# Side-chain substitutions in a nanobody designed against a Streptomyces ANTAR domain

The target was an ANTAR domain-containing protein from Streptomyces.

Target sequence: MNEQLLAKTFVELADNLVADFDLIDFLRLLTDRCVTMLQQRSTRRSTVLNEQLQAALDSRVLIEQAKGKFAERRGTDMEQAFSALRGYARSHNRRLSDVARDFIDGSEPLDGLGV

Starting nanobody, numbered sequentially like the target: QVQLVESGGGLVQAGGSLRLSCAASGRTDSITDMGWFRQAQGKEREFVATIILSSGRTYYTNSVKGRFTISRDDATNTVYLQMNSLKPEDTAIYYCAADDPRYENDDDANNDPDYWGQGTQVTVSS

All structures and binding outcomes described here came from computational prediction, and none was measured.

## Round 1: R102E, E104Y, D106Y

With the starting design as the baseline, R102E, E104Y and D106Y together raised predicted affinity, and the variant became the parent. In CDR3, E104 had formed a salt bridge with target R60, whereas Y104 packed against target I63, F82, R86 and L96. D106 had made no stable contact. Y106 packed against target R60 and I63 and hydrogen-bonded to E64 and, through its own backbone, to S59. Position 102 remained out of contact.

Elsewhere, binder P101 reached target F82, and binder D112 and D114 engaged target R86. Aromatic rings plausibly suited this partly hydrophobic surface better than acids did, although no substitution was tested alone.

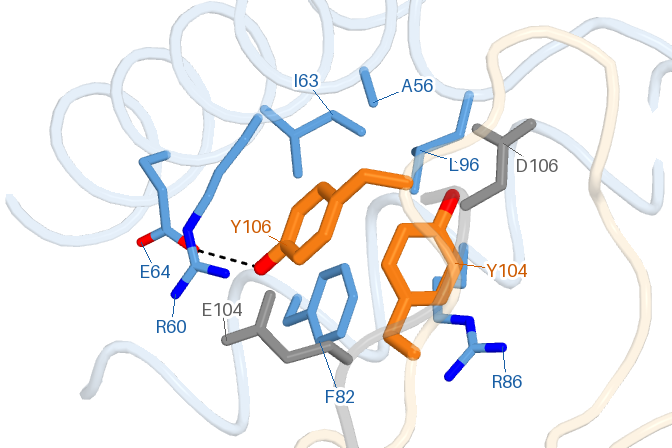
E104Y and D106Y near target R60, I63, E64, F82, R86 and L96, with old side chains gray, new ones orange and target residues blue. Dashes in these pictures mark polar contacts in a single prediction; only those that persist from model to model count as bonds in the text.

## Round 2: D99W

Variant D99W showed a large loss of predicted affinity and was discarded. In the parent, this CDR3 aspartate formed salt bridges with target R86 and R90. The variant could not be placed reliably on the target, probably because tryptophan removed the countercharge and added bulk beside the arginines.

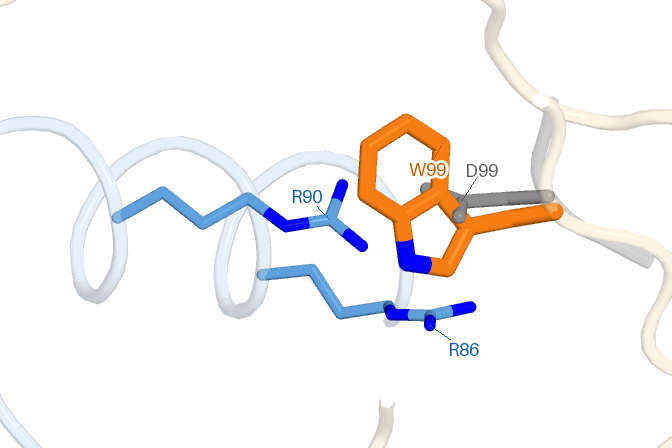
D99W beside target R86 and R90.

## Round 3: S54N, Y104D, Y106R

S54N, Y104D and Y106R rendered the binder far less potent than the parent in the prediction, and were rejected. D104 kept none of the tyrosine's packing, and R106 lay close to the like charge of target R86. Binder P101 and D114 also lost their contacts, while CDR2 position 54 still only grazed target Q80. Lost aromatic packing and charge repulsion were the likely causes.

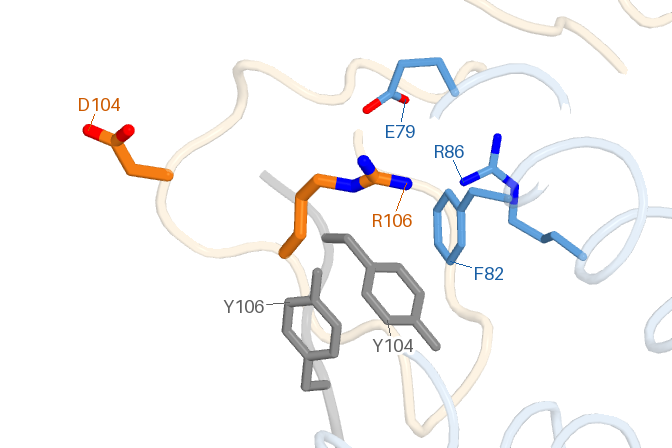
Y104D and Y106R with target E79, F82 and R86.

## Round 4: D33E, D99F, P113G

For D33E, D99F and P113G, predicted affinity was severely compromised, so the parent was retained. No dependable complex emerged. D33 in CDR1 and P113 in CDR3 had touched the target only lightly, but phenylalanine at 99 could not replace the salt bridges to target R86 and R90. This agreed with round 2, although the other substitutions may have contributed.

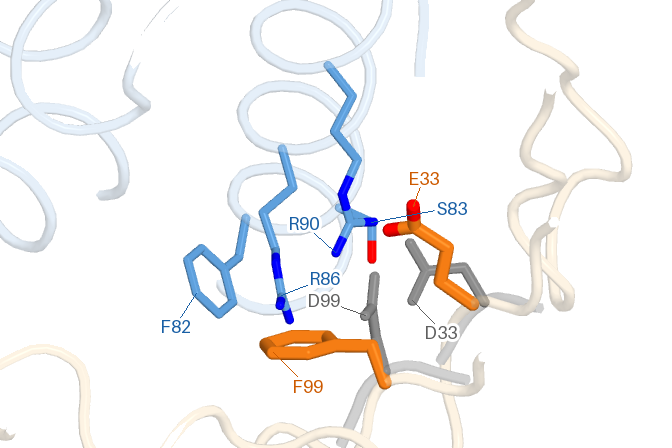
D33E and D99F near target F82, S83, R86 and R90.

## Round 5: Y59T, Y104Q

When Y59T and Y104Q were combined, predicted binding worsened sharply, and neither was kept. Y59 in CDR2 had packed against target G87, Y88 and L113, and Y104 had covered the patch around target I63 and F82. The variant had no well-defined binding mode. Smaller polar side chains presumably could not fill either site, but their effects were not separated.

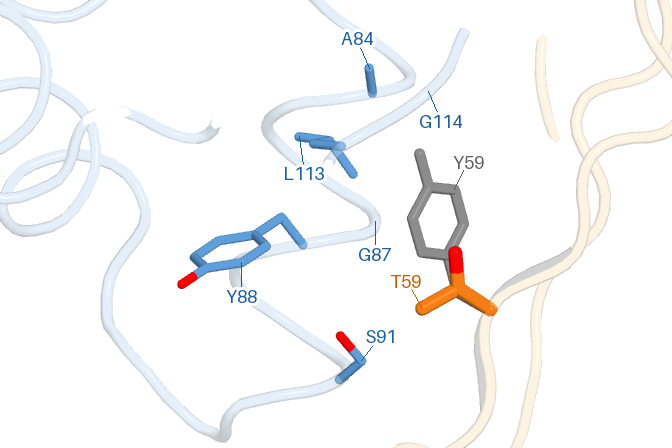
Y59T near target A84, G87, Y88, L113 and G114.

## Round 6: N111L

Against the parent, N111L greatly lowered predicted affinity and was dropped. N111 in CDR3 had contacted target R90, and its side chain had hydrogen-bonded to the backbone of target R94 and L96. Leucine is similar in size but cannot form such bonds, which may explain why no reliable pose was found.

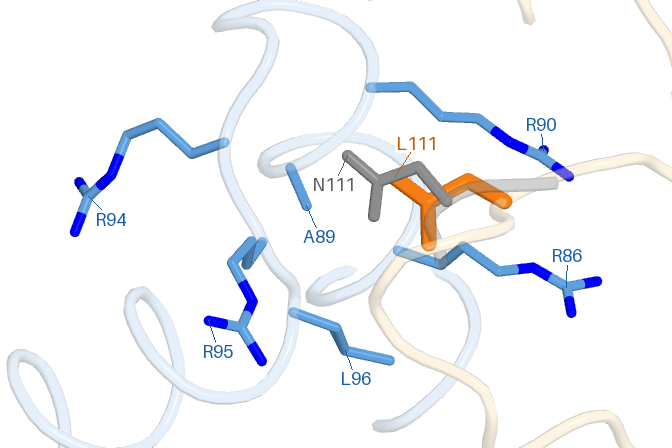
N111L near target R90, R94, R95 and L96.

## Round 7: I52F, R57E

The variant carrying I52F and R57E suffered a large predicted affinity loss and was set aside. In CDR2, I52 had rested on target S83 and R57 on target G114. The variant's placement was uncertain. The larger ring may have crowded the target helix, or the acid may have suited the target's C-terminal tail poorly.

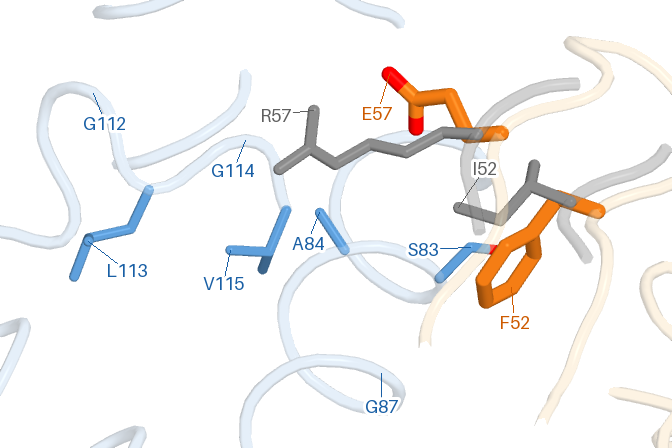
I52F and R57E near target S83, A84, G114 and V115.

## Round 8: A109D, N111Y

A109D and N111Y were predicted to make the binder much less potent, and the parent stood. A109 had only brushed target R95, whereas N111 had bonded to the neighboring target backbone. Again no credible complex formed. As in round 6, loss of the compact amide was a likely cause, although A109D was not tested separately.

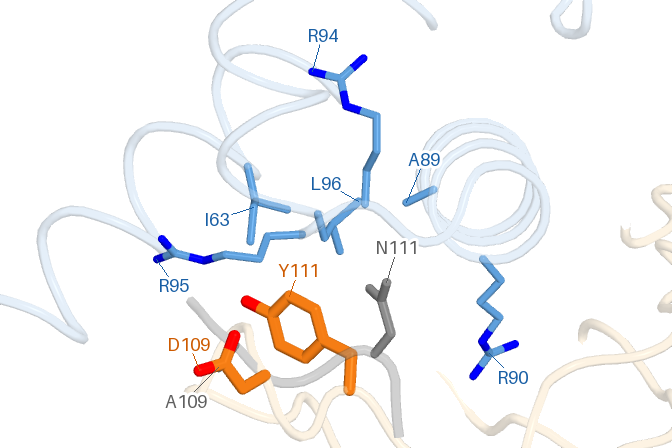
A109D and N111Y near target R90, R94, R95 and L96.

## Round 9: R57V, A109S

With R57V and A109S, predicted affinity improved, and this variant became the parent. R57 had packed against target G114, and V57 packed against both G114 and V115. S109 made no stable contact, but the adjacent binder D108 now packed against target R95 and hydrogen-bonded to the backbone of L96 and S97. Binder N111 gave up its bond to target L96. The gain could have come from a better nonpolar fit at the target's tail, from a shift in CDR3, or from both.

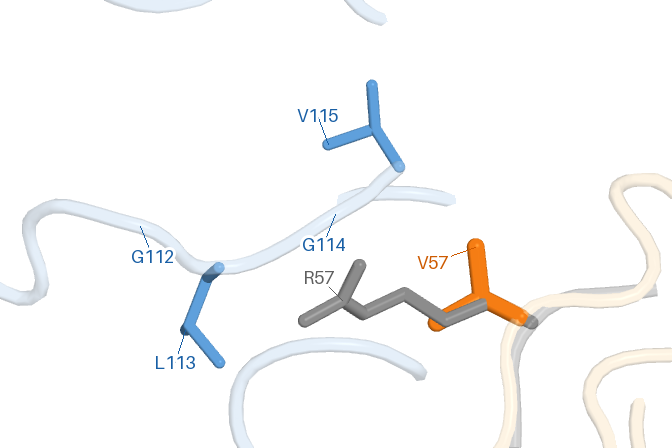
R57V beside target L113, G114 and V115.

## Round 10: S54N, P101R

On introduction of S54N and P101R, predicted binding held, and the parent was kept. R101 exchanged proline's packing on target F82 for a salt bridge with target E79, while N54 remained marginal. Other contacts shifted, with binder D33 gaining a salt bridge to target R86 and binder Y104 losing its packing there. The gains and losses apparently balanced.

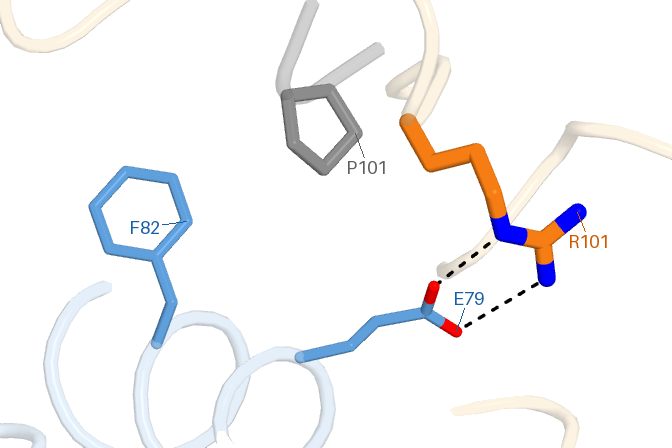
P101R near target E79 and F82.

## Round 11: Y103L, Y104P

Relative to the parent, Y103L and Y104P lowered predicted affinity and were not adopted. Position 103 made no stable contact with either side chain. P104 lost the packing against target I63, F82, R86 and L96, and binder D108 lost its bonds to the target backbone. Binder Y106 gained contact with target F82, which may have partly compensated. The result again suggested a need for the ring at 104.

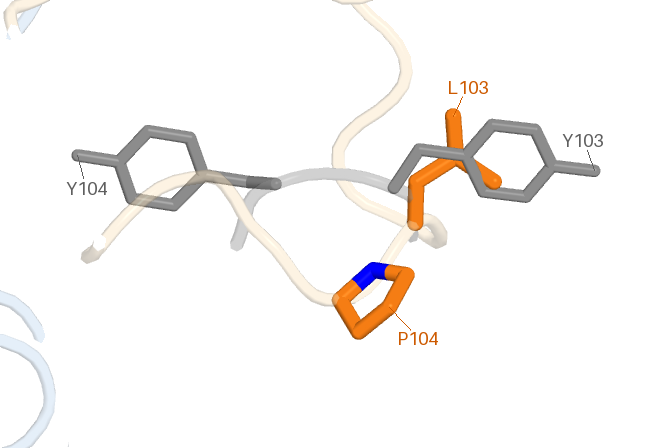
Y103L and Y104P, with no target residue near enough to be drawn.

## Round 12: T32S, S54Y, D99P

Variant T32S/S54Y/D99P gave a large loss in predicted affinity and was discarded. T32 in CDR1 had packed against target E79, and S54 had grazed target Q80. No trustworthy pose was obtained. Removal of the acid at 99 was the leading suspect, given rounds 2 and 4, and proline may also have distorted CDR3.

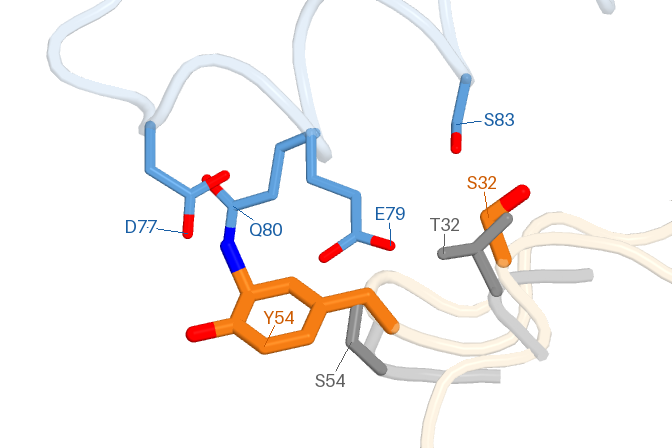
T32S and S54Y near target D77, E79, Q80 and S83.

## Round 13: D114E

D114E rendered the binder more potent in the prediction and was carried forward as the new parent. Both acids at this CDR3 position formed a salt bridge with target R86, so the contacts alone did not explain the gain. The longer glutamate may have reached the arginine with better geometry.

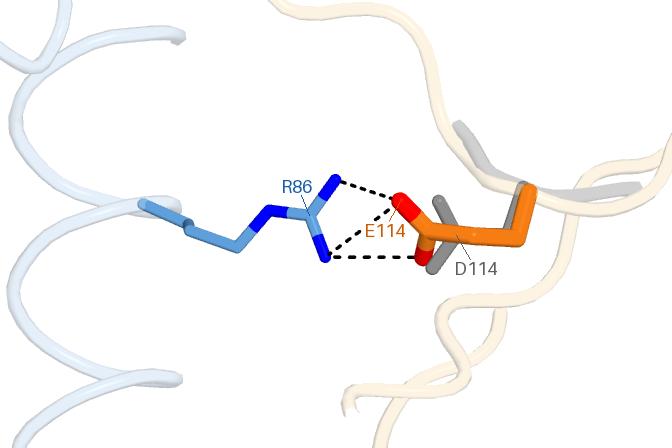
D114E beside target R86.

## Round 14: D29S

For D29S, predicted affinity was essentially unaltered, and the parent remained. Neither side chain at this CDR1 position made stable contact with the target. Binder Y106 gained packing against target E64, without evident benefit.

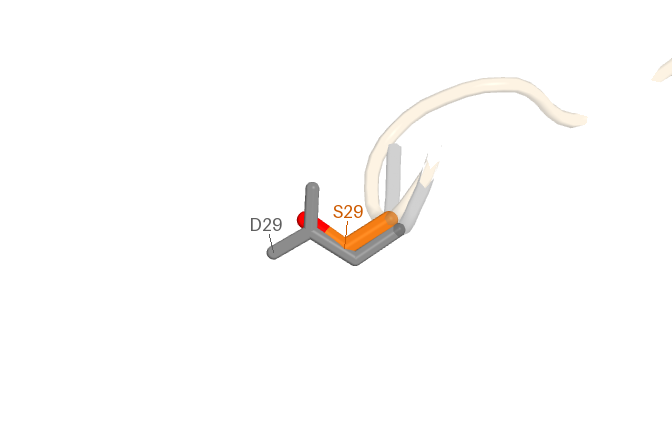
D29S, with no target residue within drawing range.

## Round 15: S55N

With S55N, predicted binding stayed about level, and the substitution was not kept. S55 in CDR2 had lightly touched target V115, and N55 also grazed target Q80. Binder S54 gained a hydrogen bond to target Q80, while binder Y59 lost one to the backbone of target G114, possibly an even exchange.

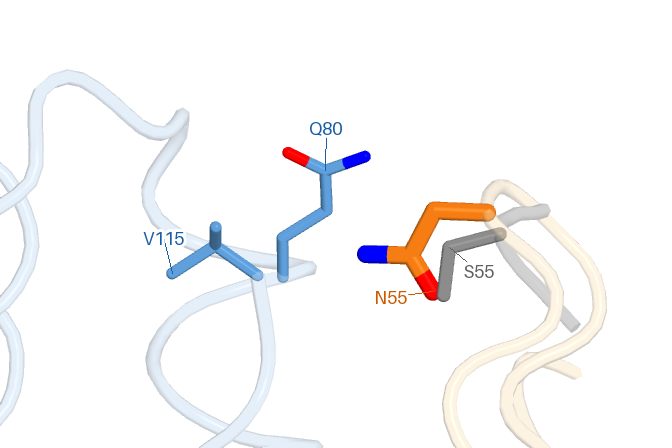
S55N near target Q80 and V115.

## Round 16: S55N, Y103K, D108S

Together, S55N, Y103K and D108S kept predicted affinity at the parent's level and were not adopted. N55 stayed peripheral, and position 103 remained out of contact. S108 lost the aspartate's packing on target L96 and S97 and its hydrogen bonds to S97. New contacts, including binder Y104 on target L96, may have offset this.

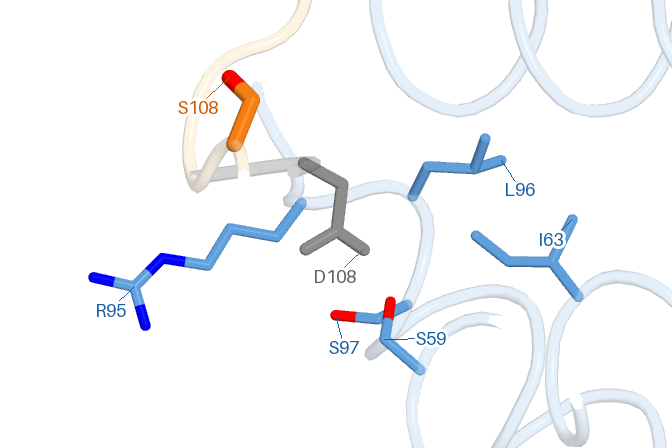
D108S near target R95, L96 and S97.

## Round 17: D108S

Variant D108S showed predicted affinity on a par with the parent, which was retained. Serine only grazed target R95, and binder Y104 again packed against target L96. Binder V57 and Y59 lost contacts with the target's tail. Tested alone, the aspartate thus appeared dispensable despite its hydrogen bonds.

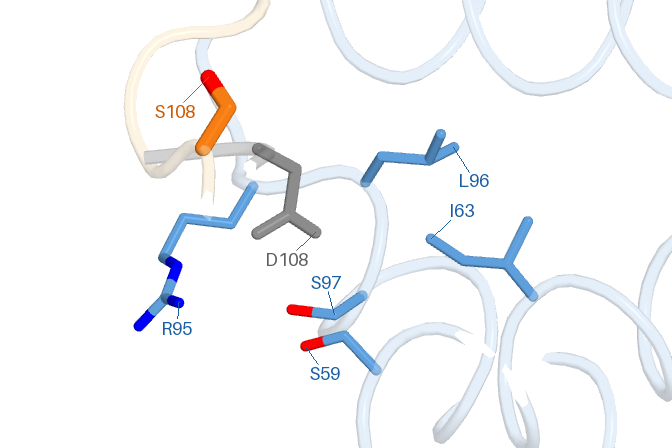
D108S with target S59, I63, R95, L96 and S97.

## Round 18: S55N, Y103K

S55N and Y103K left the binder about as potent as the parent in the prediction, and were not carried forward. N55 brushed target Q80, and K103, like the tyrosine, made no stable contact. Binder S54 bonded to target Q80, while binder V57 and Y59 again lost contacts with target G114. Those tail contacts seemed to matter little individually.

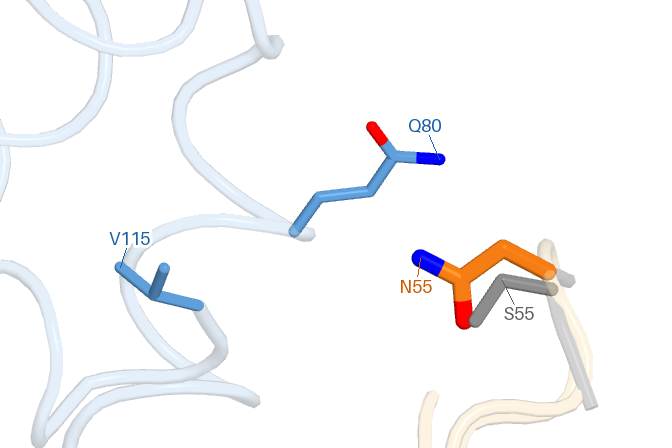
S55N beside target Q80 and V115.

## Final design and target preferences

The best design was the round 13 variant, carrying R57V, R102E, E104Y, D106Y, A109S and D114E. Its predicted binding was far better than that of the starting nanobody, and its interface was modelled with confidence.

Final sequence: QVQLVESGGGLVQAGGSLRLSCAASGRTDSITDMGWFRQAQGKEREFVATIILSSGVTYYTNSVKGRFTISRDDATNTVYLQMNSLKPEDTAIYYCAADDPEYYNYDDSNNDPEYWGQGTQVTVSS

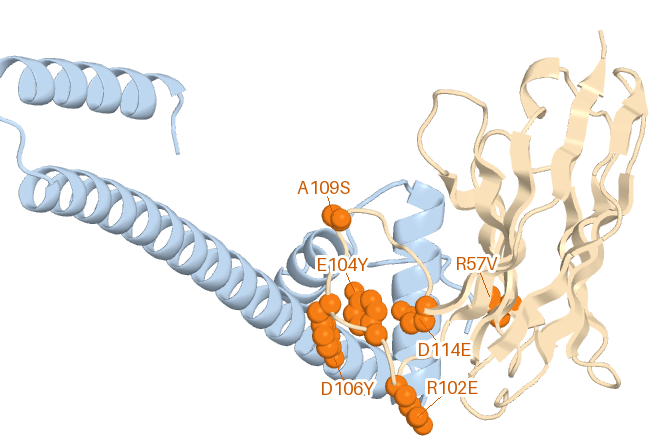
The final complex, with the target pale blue, the binder pale orange and side chains that differ from the start as orange spheres.

The predictions favored acids facing target R86 and R90: aspartate at binder position 99 and, against R86, glutamate over aspartate at 114. They favored asparagine at binder 111, bonded to the target backbone at R94. They also favored tyrosines at binder 104 and 106 over target R60, I63 and F82, although that evidence came from combined substitutions.

The best design also kept binder Y59 against target G87, Y88 and L113, with compact nonpolar residues at binder 52 and 57. Framework F37 and F47 packed against target R90 but were never varied. Binder positions 29, 55, 103 and 108 tolerated the substitutions tried, as did S54N with P101R.

The predictions most clearly disfavored replacing binder D99 or N111 with hydrophobic residues. Variants that removed the ring at binder 104, placed a positive charge near target R86, or combined I52F with R57E also fared poorly.